Engineer: What surface of the target does this binder cover?

Analyst: A mostly greasy, aromatic patch on the target's helices, dotted with charged and polar groups, plus the strand edge and loop beside it. The target is a polymerase nucleotidyl transferase domain-containing protein from Sphingobium. The binder is a small helical protein that uses a loop near its start, its first helix and its third helix.

Engineer: Here are the two sequences we start from.
Target: MVAEAEAINADATMIHTITLLAAFGSYLTDKEVLGDLDVAIQFKPRWTPENFDALKRQFAIDHPMPPSTRRDYFGRMFWPETKLRRRIKVGRGISLHDFSELEILGCPYRVVF
Starting binder: QKKSASKFGNGAEAKRALKEVWSRFEENYYNATRERAEEIVREVAKRYGMEDNEYLQAYFRQMITDFLEEIEAERRRAQ

Modelled complex:
């Protein structure tokens, strides 16, 4: 997970960078973890409002959308973020949540990245 | 930076605001103008407390452009 976050942040074709990963939920207990690891994520754009269109266009060339993503307006709009989330999750048994969810719940967490 | 309610389009509230704008655009399809689309964006941004989020504004501008281009394309096909 952390190594992939470092790889994403080093990858110039990605148009967001990860600023925070935090483990929470059953991970923080003494209990055996039986399901996915709960992880909260925060990331920020590399783009500015002025270059947003250009960078999104180039991102779709560098990272082609699956057909199901391409058919959905919001799939197309959020493809850079979805690709980033998929890279963190794939093959790792991780349940990703926006960090704002932890702030609302006020639950304990441990920053890992 | 614990308080990040106005996140760069990766927060649940920001996504809800964008989806609400698009839904409102679809409800106003037959009477769509740039002025009406801009009004809808301002109303929703105010409702979500996101009027000053410059990054969310980039998404809103893209949505207005996309919506108006879709309407223009549809009008040309109807001719």
């Amino acid at each position: 997970m952390v190594a992939e976050a470092e790889a994403i942040n080093a990858d110039a074709t990605m148009i967001h960078t990860i600023t925070l990963l935090a483990a929470f939920g059953s991970y923080l207990t003494d209990k055996e973890v039986l399901g996915d690891l709960d992880v909260a994520i925060q990331f920020k754009p590399r783009w500015t409002p002025e270059n947003f269109d250009a960078l999104k266009r180039q991102f779709a060339i560098d990272h082609p959308m699956p057909p199901s993503t391409r058919r959905d307006y919001f799939g197309r709009m959020f493809w850079p973020e979805t690709k980033l989330r998929r890279r963190i999750k794939v093959g790792r048994g991780i349940s990703l949540h926006d960090f704002s969810e932890l702030e609302i719940l006020g639950c304990p967490y441990r920053v890992v990245f | 930076q614990k308080k990040s309610a106005s996140k760069f389009g990766n927060g649940a509230e920001a996504k809800r605001a964008l989806k609400e704008v698009w839904s409102r655009f679809e409800e106003n399809y037959y009477n769509a103008t740039r002025e009406r689309a801009e009004e809808i964006v301002r109303e929703v941004a105010k409702r979500y407390g996101m009027e000053d989020n410059e990054y969310l504004q980039a998404y809103f501008r893209q949505m207005i452009t996309d919506f108006l281009e879709e309407i223009e394309a549809e009008r040309r096909r109807a001719q």

Analyst: Both the complexes and the verdicts on binding here are computed from models; nothing has been measured. In the starting model, the binder's third helix lays Tyr55, Ala58, Tyr59, Gln62, Met63 and Asp66 across the target, from Pro45, Trp47 and Pro49 over Phe52 and Met77 to Tyr73. Its first helix places Lys15, Leu18, Lys19 and Trp22 along the target's Tyr73, Phe74 and Phe78. In the loop before that helix, Phe8 and Asn10 reach the target's strand at Phe43, Lys44 and Pro45. This starting design is our first parent.

Engineer: Take the middle of the third helix. Is the effect of Y59F on affinity positive, negative, or null?

Analyst: Negative, by prediction, so the parent stays. The binder's Tyr59 touches the target's Trp47, Phe52, Met77 and Phe78, and hydrogen-bonds to its Glu81. Phe59 keeps all of that packing but has no hydroxyl, so the hydrogen bond goes. That loss probably explains the decline.

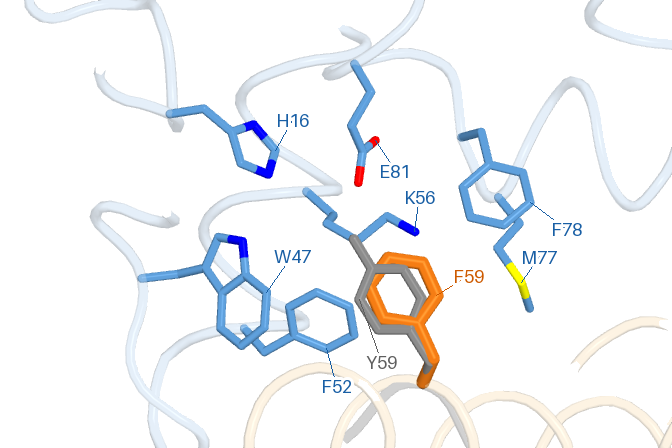
Close-up of Y59F, with the old side chain in gray, the new one in orange and target residues including Trp47, Phe52, Met77, Phe78 and Glu81 in blue. Here and below, any dashes link polar atoms that lie close in one sampled model; the text goes by what most predictions agree on, which may be fewer bonds.

Engineer: The next candidate is A12M/Y59A, pairing the start of the first helix with that same tyrosine. Tell me plainly whether it helps or harms the binder's binding.

Analyst: It harms it, and the predicted drop is large. The parent is kept. In the parent, Ala12 gives a backbone hydrogen bond to the target's Asp98, while Tyr59 has the contacts just described. With both mutations the model no longer settles on a trustworthy placement, so there are no new contacts to read. Swapping a large aromatic for a tiny methyl probably costs packing, but the pair doesn't show how much blame belongs to A12M.

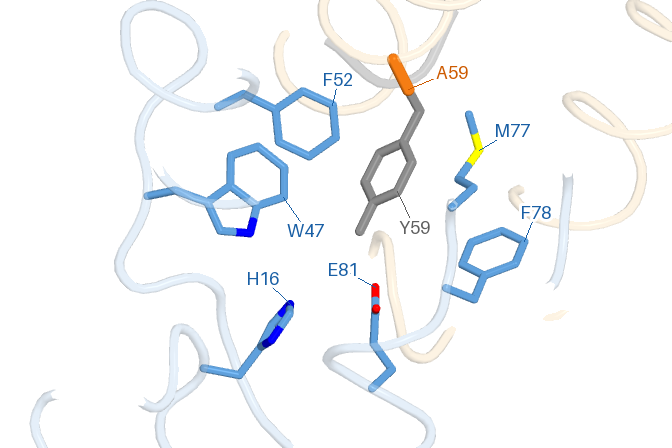
Close-up of Y59A, with target residues including Trp47, Phe52, Met77, Phe78 and Glu81.

Engineer: How does A14L/M63L look for binding? One position is in the first helix, the other in the third.

Analyst: Promising: binding is predicted to improve, and this candidate becomes the parent. Ala14 has no lasting contact with the target, whereas Leu14 packs against its Phe78. Leu63 holds the same target neighbors as Met63 did: Tyr73, Phe74 and Met77. The added greasy contact at Phe78 may be what helps, though the two mutations are not separated. The gain comes despite the loss of Asn10's contacts with the target's Phe43 and Arg85.

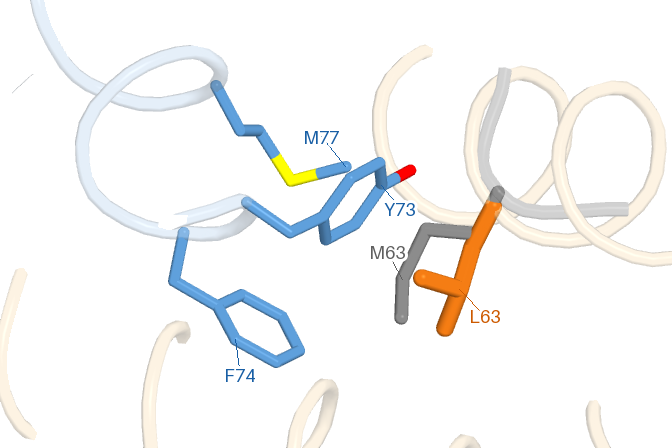
Close-up of M63L, with the target's Tyr73, Phe74 and Met77.

Engineer: Now Y55L/L63N, both in the third helix. In the computational model, does it tighten or loosen the complex with the target?

Analyst: It loosens the complex, so the parent stays. Tyr55 lies against the target's Pro45, Trp47 and Pro49; Leu55 keeps the last two but gives up Pro45. Asn63 trades Leu63's packing on Tyr73, Phe74 and Met77 for a hydrogen bond to Tyr73. Putting a polar side chain into a greasy spot is a likely cost, but so is shrinking the tyrosine, and this candidate can't apportion the harm.

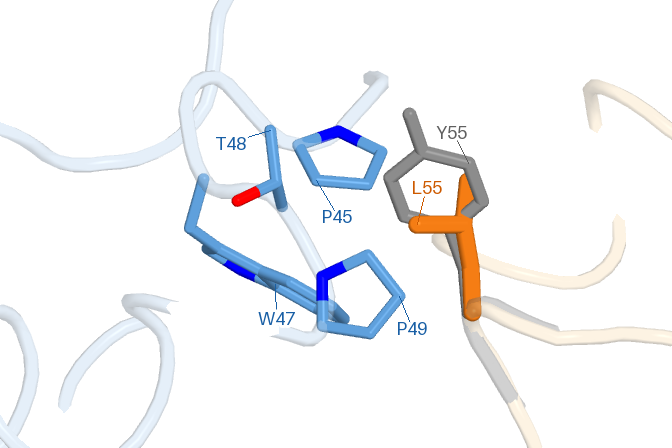
Close-up of Y55L, with the target's Pro45, Trp47, Thr48 and Pro49.

Engineer: K7E reverses a charge in the loop before the first helix. Is its effect on affinity positive, negative, or null?

Analyst: Null, as far as the prediction can tell, and the parent is unchanged. Lys7 makes no steady contact with the target. Glu7 reaches its Gln42 and hydrogen-bonds there, but it also comes near Glu103, which carries the same negative charge. The new attraction and the new repulsion may roughly cancel.

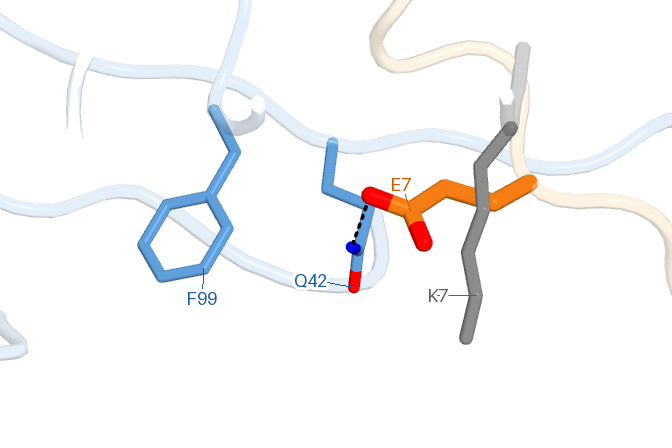
Close-up of K7E, with the target's Gln42 and Phe99.

Engineer: Toward the far end of the third helix's contacts, D66F swaps an acid for an aromatic. Does it help or harm?

Analyst: It harms binding in the prediction, and the parent stays. Asp66 both hydrogen-bonds to and packs against the target's Tyr73. Phe66 still covers Tyr73 and adds Met77, but it cannot make that hydrogen bond. Nearby, Trp22 loses its contact with Phe74 and Leu63 loses Tyr73. The extra greasy surface apparently doesn't repay the missing polar contact.

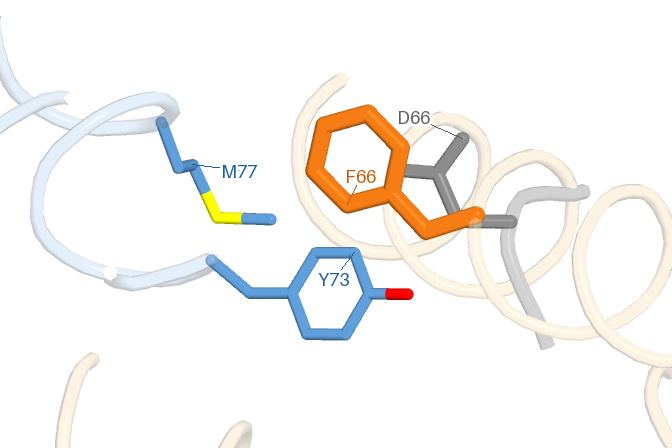
Close-up of D66F, with the target's Tyr73 and Met77.

Engineer: How does L63F look for binding, given that the residues around that leucine are so greasy?

Analyst: Poor; binding is predicted to deteriorate, and Leu63 remains in the parent. Phe63 touches the same target residues as Leu63 does, namely Tyr73, Phe74 and Met77. The contacts therefore don't explain the decline. The larger ring may simply fit less comfortably there, but that is a guess.

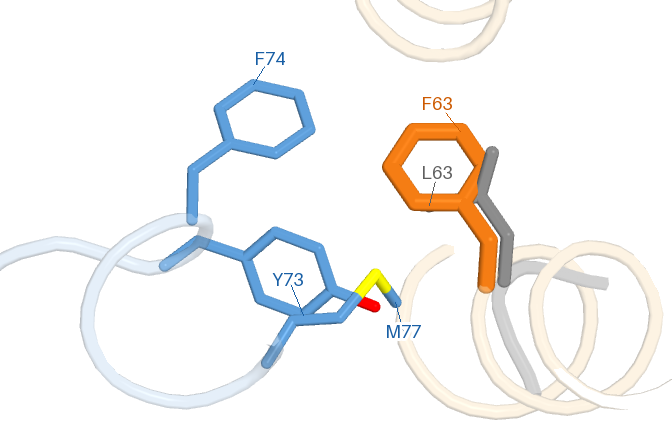
Close-up of L63F, with the target's Tyr73, Phe74 and Met77.

Engineer: G11Y/A58H puts bulk in two places, the loop before the first helix and the middle of the third. Does the modelled complex tighten or loosen?

Analyst: It loosens considerably, so the parent is retained. On paper the contacts grow. Tyr11 keeps the backbone hydrogen bond that Gly11 makes to the target's Asp98, and adds packing on Phe78, Glu81 and Arg85. His58 keeps Ala58's contacts with Trp47 and Phe52, and adds Pro49. More contacts with a much worse prediction is a useful warning: touching more of the target isn't the same as fitting it. Crowding is possible, but the contacts don't prove it or say which mutation is responsible.

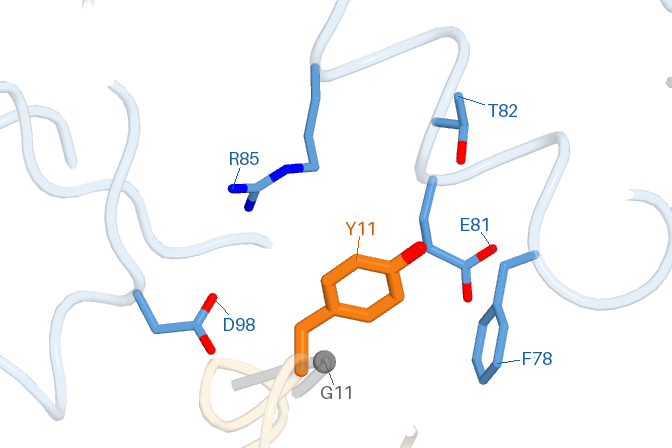
Close-up of G11Y, with the target's Phe78, Glu81, Thr82, Arg85 and Asp98.

Engineer: Back to the aspartate in the third helix, this time with a smaller greasy side chain. Is the effect of D66V on affinity positive, negative, or null?

Analyst: Negative, again as a prediction, and the parent keeps Asp66. Val66 still packs on the target's Tyr73 but can't hydrogen-bond to it through its side chain. Gln62 also shifts its contacts, gaining a hydrogen bond to the target's Asp53 and losing Met77. As with phenylalanine, losing the polar partner for Tyr73 is the likeliest reason.

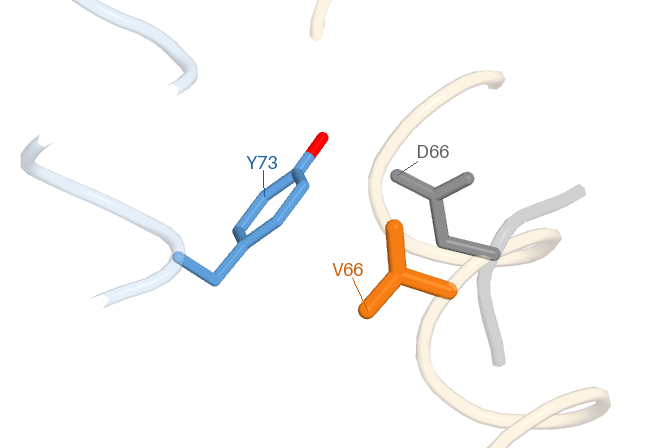
Close-up of D66V, with the target's Tyr73.

Engineer: K19R, in the first helix, keeps the positive charge. Does it help or harm?

Analyst: Neither, really; predicted binding barely moves and the parent stays. Lys19 rests against the target's Phe74, and Arg19 does the same. Equal charge and an equivalent contact fit a neutral result.

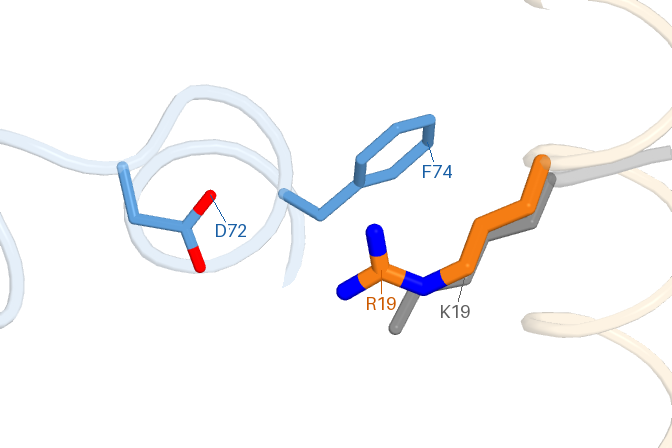
Close-up of K19R, with the target's Asp72 and Phe74.

Engineer: Y59M returns to the central tyrosine with a long, flexible, greasy side chain. How does it look for binding?

Analyst: Poor; the prediction falls, and Tyr59 stays in the parent. Met59 reaches the same greasy target residues, Trp47, Phe52, Met77 and Phe78, but the hydrogen bond to Glu81 is gone. Around it, Ala58 swaps Trp47 and Phe52 for Pro49, and Gln62 loses its hydrogen bond to the target's Lys56. As with Y59F, preserving the packing alone is not enough.

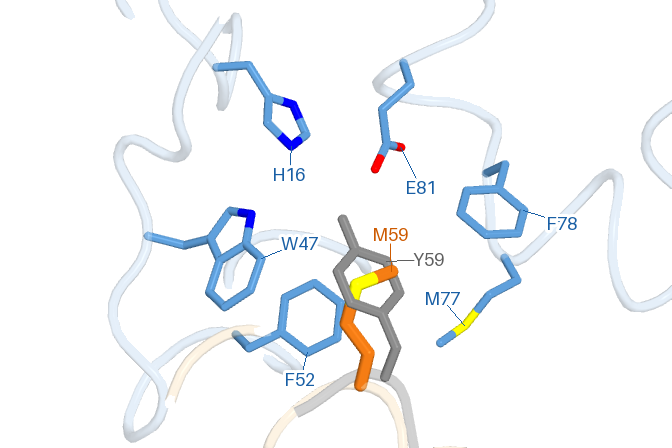
Close-up of Y59M, with target residues including Trp47, Phe52, Met77, Phe78 and Glu81.

Engineer: And Y59I, with a shorter, branched side chain? Does the model tighten or loosen?

Analyst: It loosens, so the parent is unchanged. Ile59 holds on to the target's Trp47 and Phe52 but loses Met77, Phe78 and the hydrogen bond to Glu81. Leu14 in the first helix also loses Phe78. The smaller side chain probably gives up both reach and polarity.

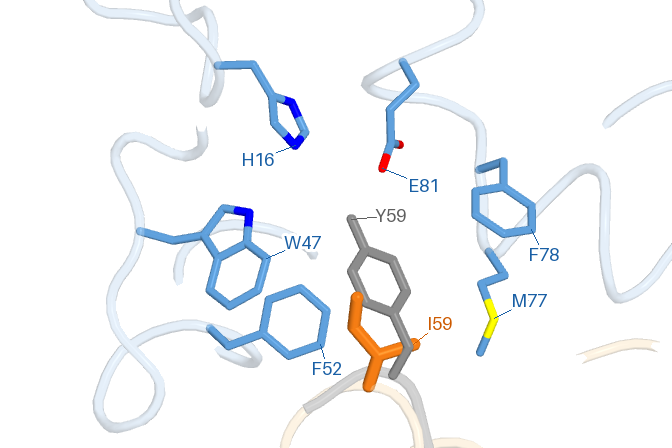
Close-up of Y59I, with target residues including Trp47, Phe52, Met77, Phe78 and Glu81.

Engineer: Y59Q/Q62E changes two neighbors on the third helix. Is the effect on affinity positive, negative, or null?

Analyst: Negative, and by a wide margin in the prediction; the parent stays. No dependable arrangement of the complex emerges, so the new contacts can't be described. In the parent, Tyr59 anchors the greasy patch and reaches Glu81, while Gln62 packs on the target's Met77 and hydrogen-bonds to Lys56. Gln59 lacks the aromatic ring, which may well matter, but the share due to Q62E is unknown.

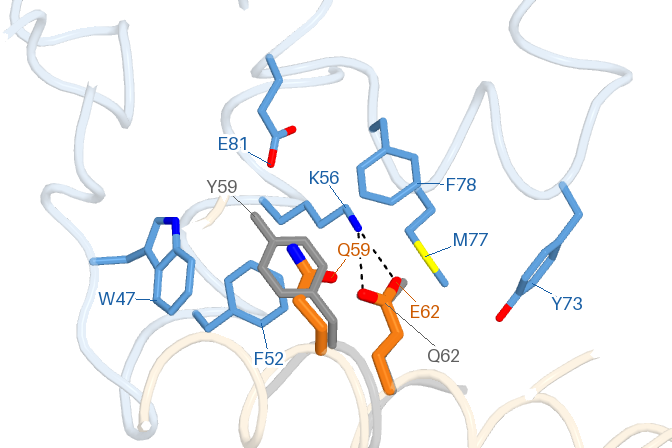
Close-up of Y59Q/Q62E, with target residues including Trp47, Phe52, Lys56, Met77 and Glu81.

Engineer: G11A is a much smaller change to the loop glycine. Does it help or harm?

Analyst: Neither, really: the prediction is about level, and the parent keeps Gly11. The glycine's backbone hydrogen bond to the target's Asp98 fades to a marginal contact in Ala11. Since binding hardly responds, that hydrogen bond seems to contribute little.

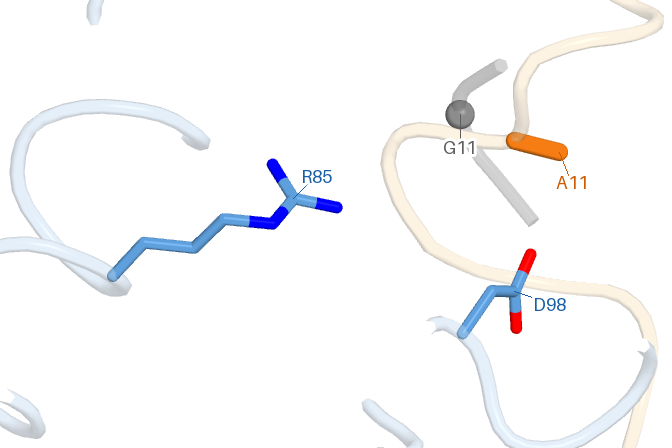
Close-up of G11A, with the target's Arg85 and Asp98.

Engineer: At the start of the third helix's contacts, how does E54Q look for binding?

Analyst: Unremarkable, with predicted binding unchanged and the parent kept. Glu54 packs against the target's Pro49, and Gln54 does too. The two side chains are similar in size, and Pro49 has no charge to reward the acid.

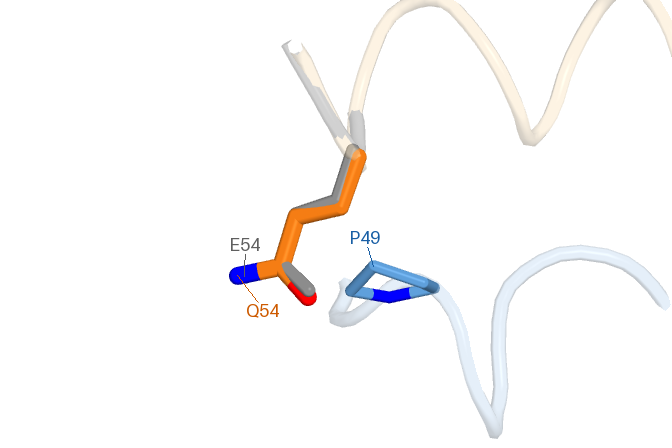
Close-up of E54Q, with the target's Pro49.

Engineer: F8Y adds a hydroxyl to the loop phenylalanine. Does the modelled complex tighten or loosen?

Analyst: It tightens, and F8Y joins the parent. Phe8 packs on the target's Phe43, Lys44, Pro45 and Trp47, while Tyr8 keeps only Lys44 and Pro45. Meanwhile Asn10 packs on Phe43, its side chain hydrogen-bonds to that residue's backbone, and its own backbone hydrogen-bonds to Arg85. Gly11 loses its hydrogen bond to Asp98. The better-placed Asn10 may outweigh what position 8 gives up.

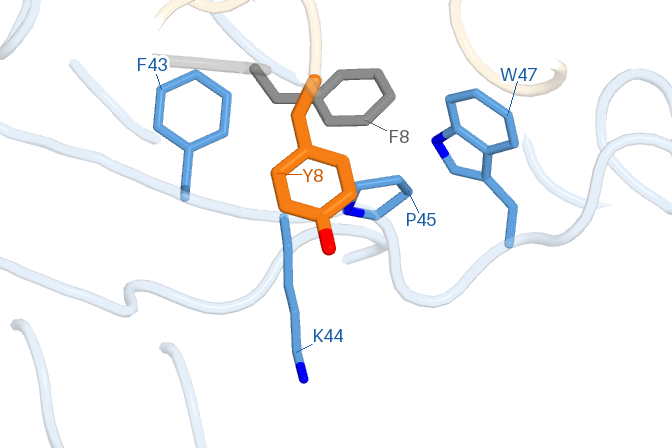
Close-up of F8Y, with the target's Phe43, Lys44, Pro45 and Trp47.

Engineer: L14Q/D66L makes a greasy position polar and a polar position greasy. Is its effect on affinity positive, negative, or null?

Analyst: Negative, with a large predicted loss, so the parent stands. Gln14 loses Leu14's packing on the target's Phe78 and finds no steady replacement. Leu66 still packs on Tyr73 but lacks Asp66's hydrogen bond to it. Each swap seems mismatched to its surroundings, though the pair can't tell us which costs more.

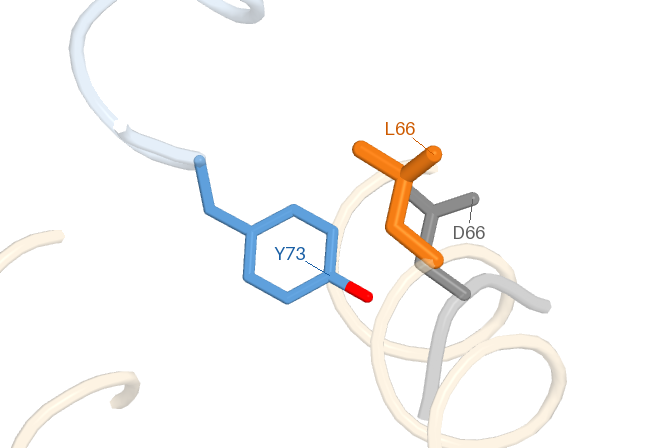
Close-up of D66L, with the target's Tyr73.

Engineer: S6D places a negative charge in the loop near the binder's start. Does it help or harm?

Analyst: It helps, according to the prediction, and it enters the parent. Ser6 has no steady contact with the target, and Asp6 comes only marginally close to its Ser100. That is too little to explain the improvement, so the reason remains open.

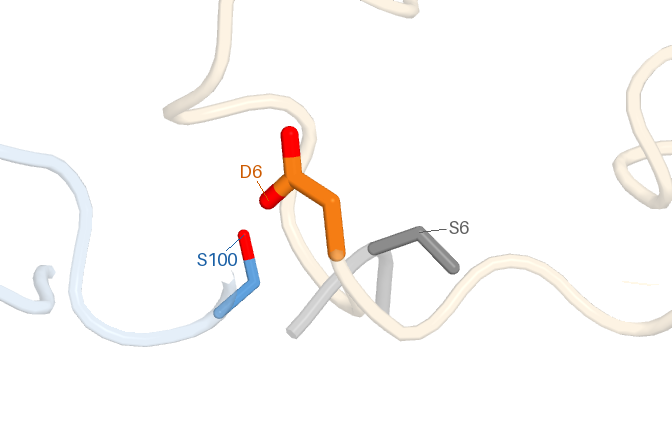
Close-up of S6D, with the target's Ser100.

Engineer: Where does that leave the design?

Analyst: The S6D candidate is the best overall. It carries S6D, F8Y, A14L and M63L, and its predicted binding is far better than the starting design's, with a confidently modelled interface.
Final binder: QKKSADKYGNGAELKRALKEVWSRFEENYYNATRERAEEIVREVAKRYGMEDNEYLQAYFRQLITDFLEEIEAERRRAQ

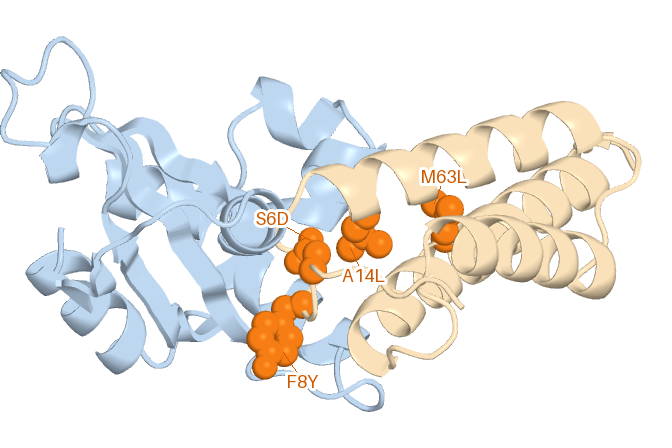
The whole final complex, with the target in pale blue, the binder in pale orange and the side chains that differ from the start as orange spheres.

Engineer: So what does this target want from a binder?

Analyst: The predictions favor a greasy third helix with polar groups at chosen points. Position 59 matters most clearly: keep tyrosine, which covers Trp47, Phe52, Met77 and Phe78 while hydrogen-bonding to Glu81. Every replacement tried there does worse, including greasy ones that keep the packing. Position 66 wants aspartate, to hydrogen-bond with Tyr73; phenylalanine and valine each fall short alone, and leucine does so alongside L14Q.

At position 63, leucine is the best choice seen. Phenylalanine is worse by itself, and asparagine is worse in a pair. Leucine at position 14 looks useful against Phe78, but it arrives with M63L and is lost together with D66L, so its own value is unproven. Tyr55 and Gln62 also sit in the interface, yet they are changed only in pairs, so keeping them is the cautious choice.

In the loop, tyrosine at position 8 is favored over phenylalanine, perhaps because Asn10 then engages Phe43 and Arg85. Aspartate at position 6 is favored too, for no visible reason. Positions 7, 11, 19 and 54 tolerate the modest changes tried, so they offer little leverage here.

What to avoid is trading a well-placed polar contact for grease, putting polar side chains into greasy spots, or adding bulk merely to touch more of the target.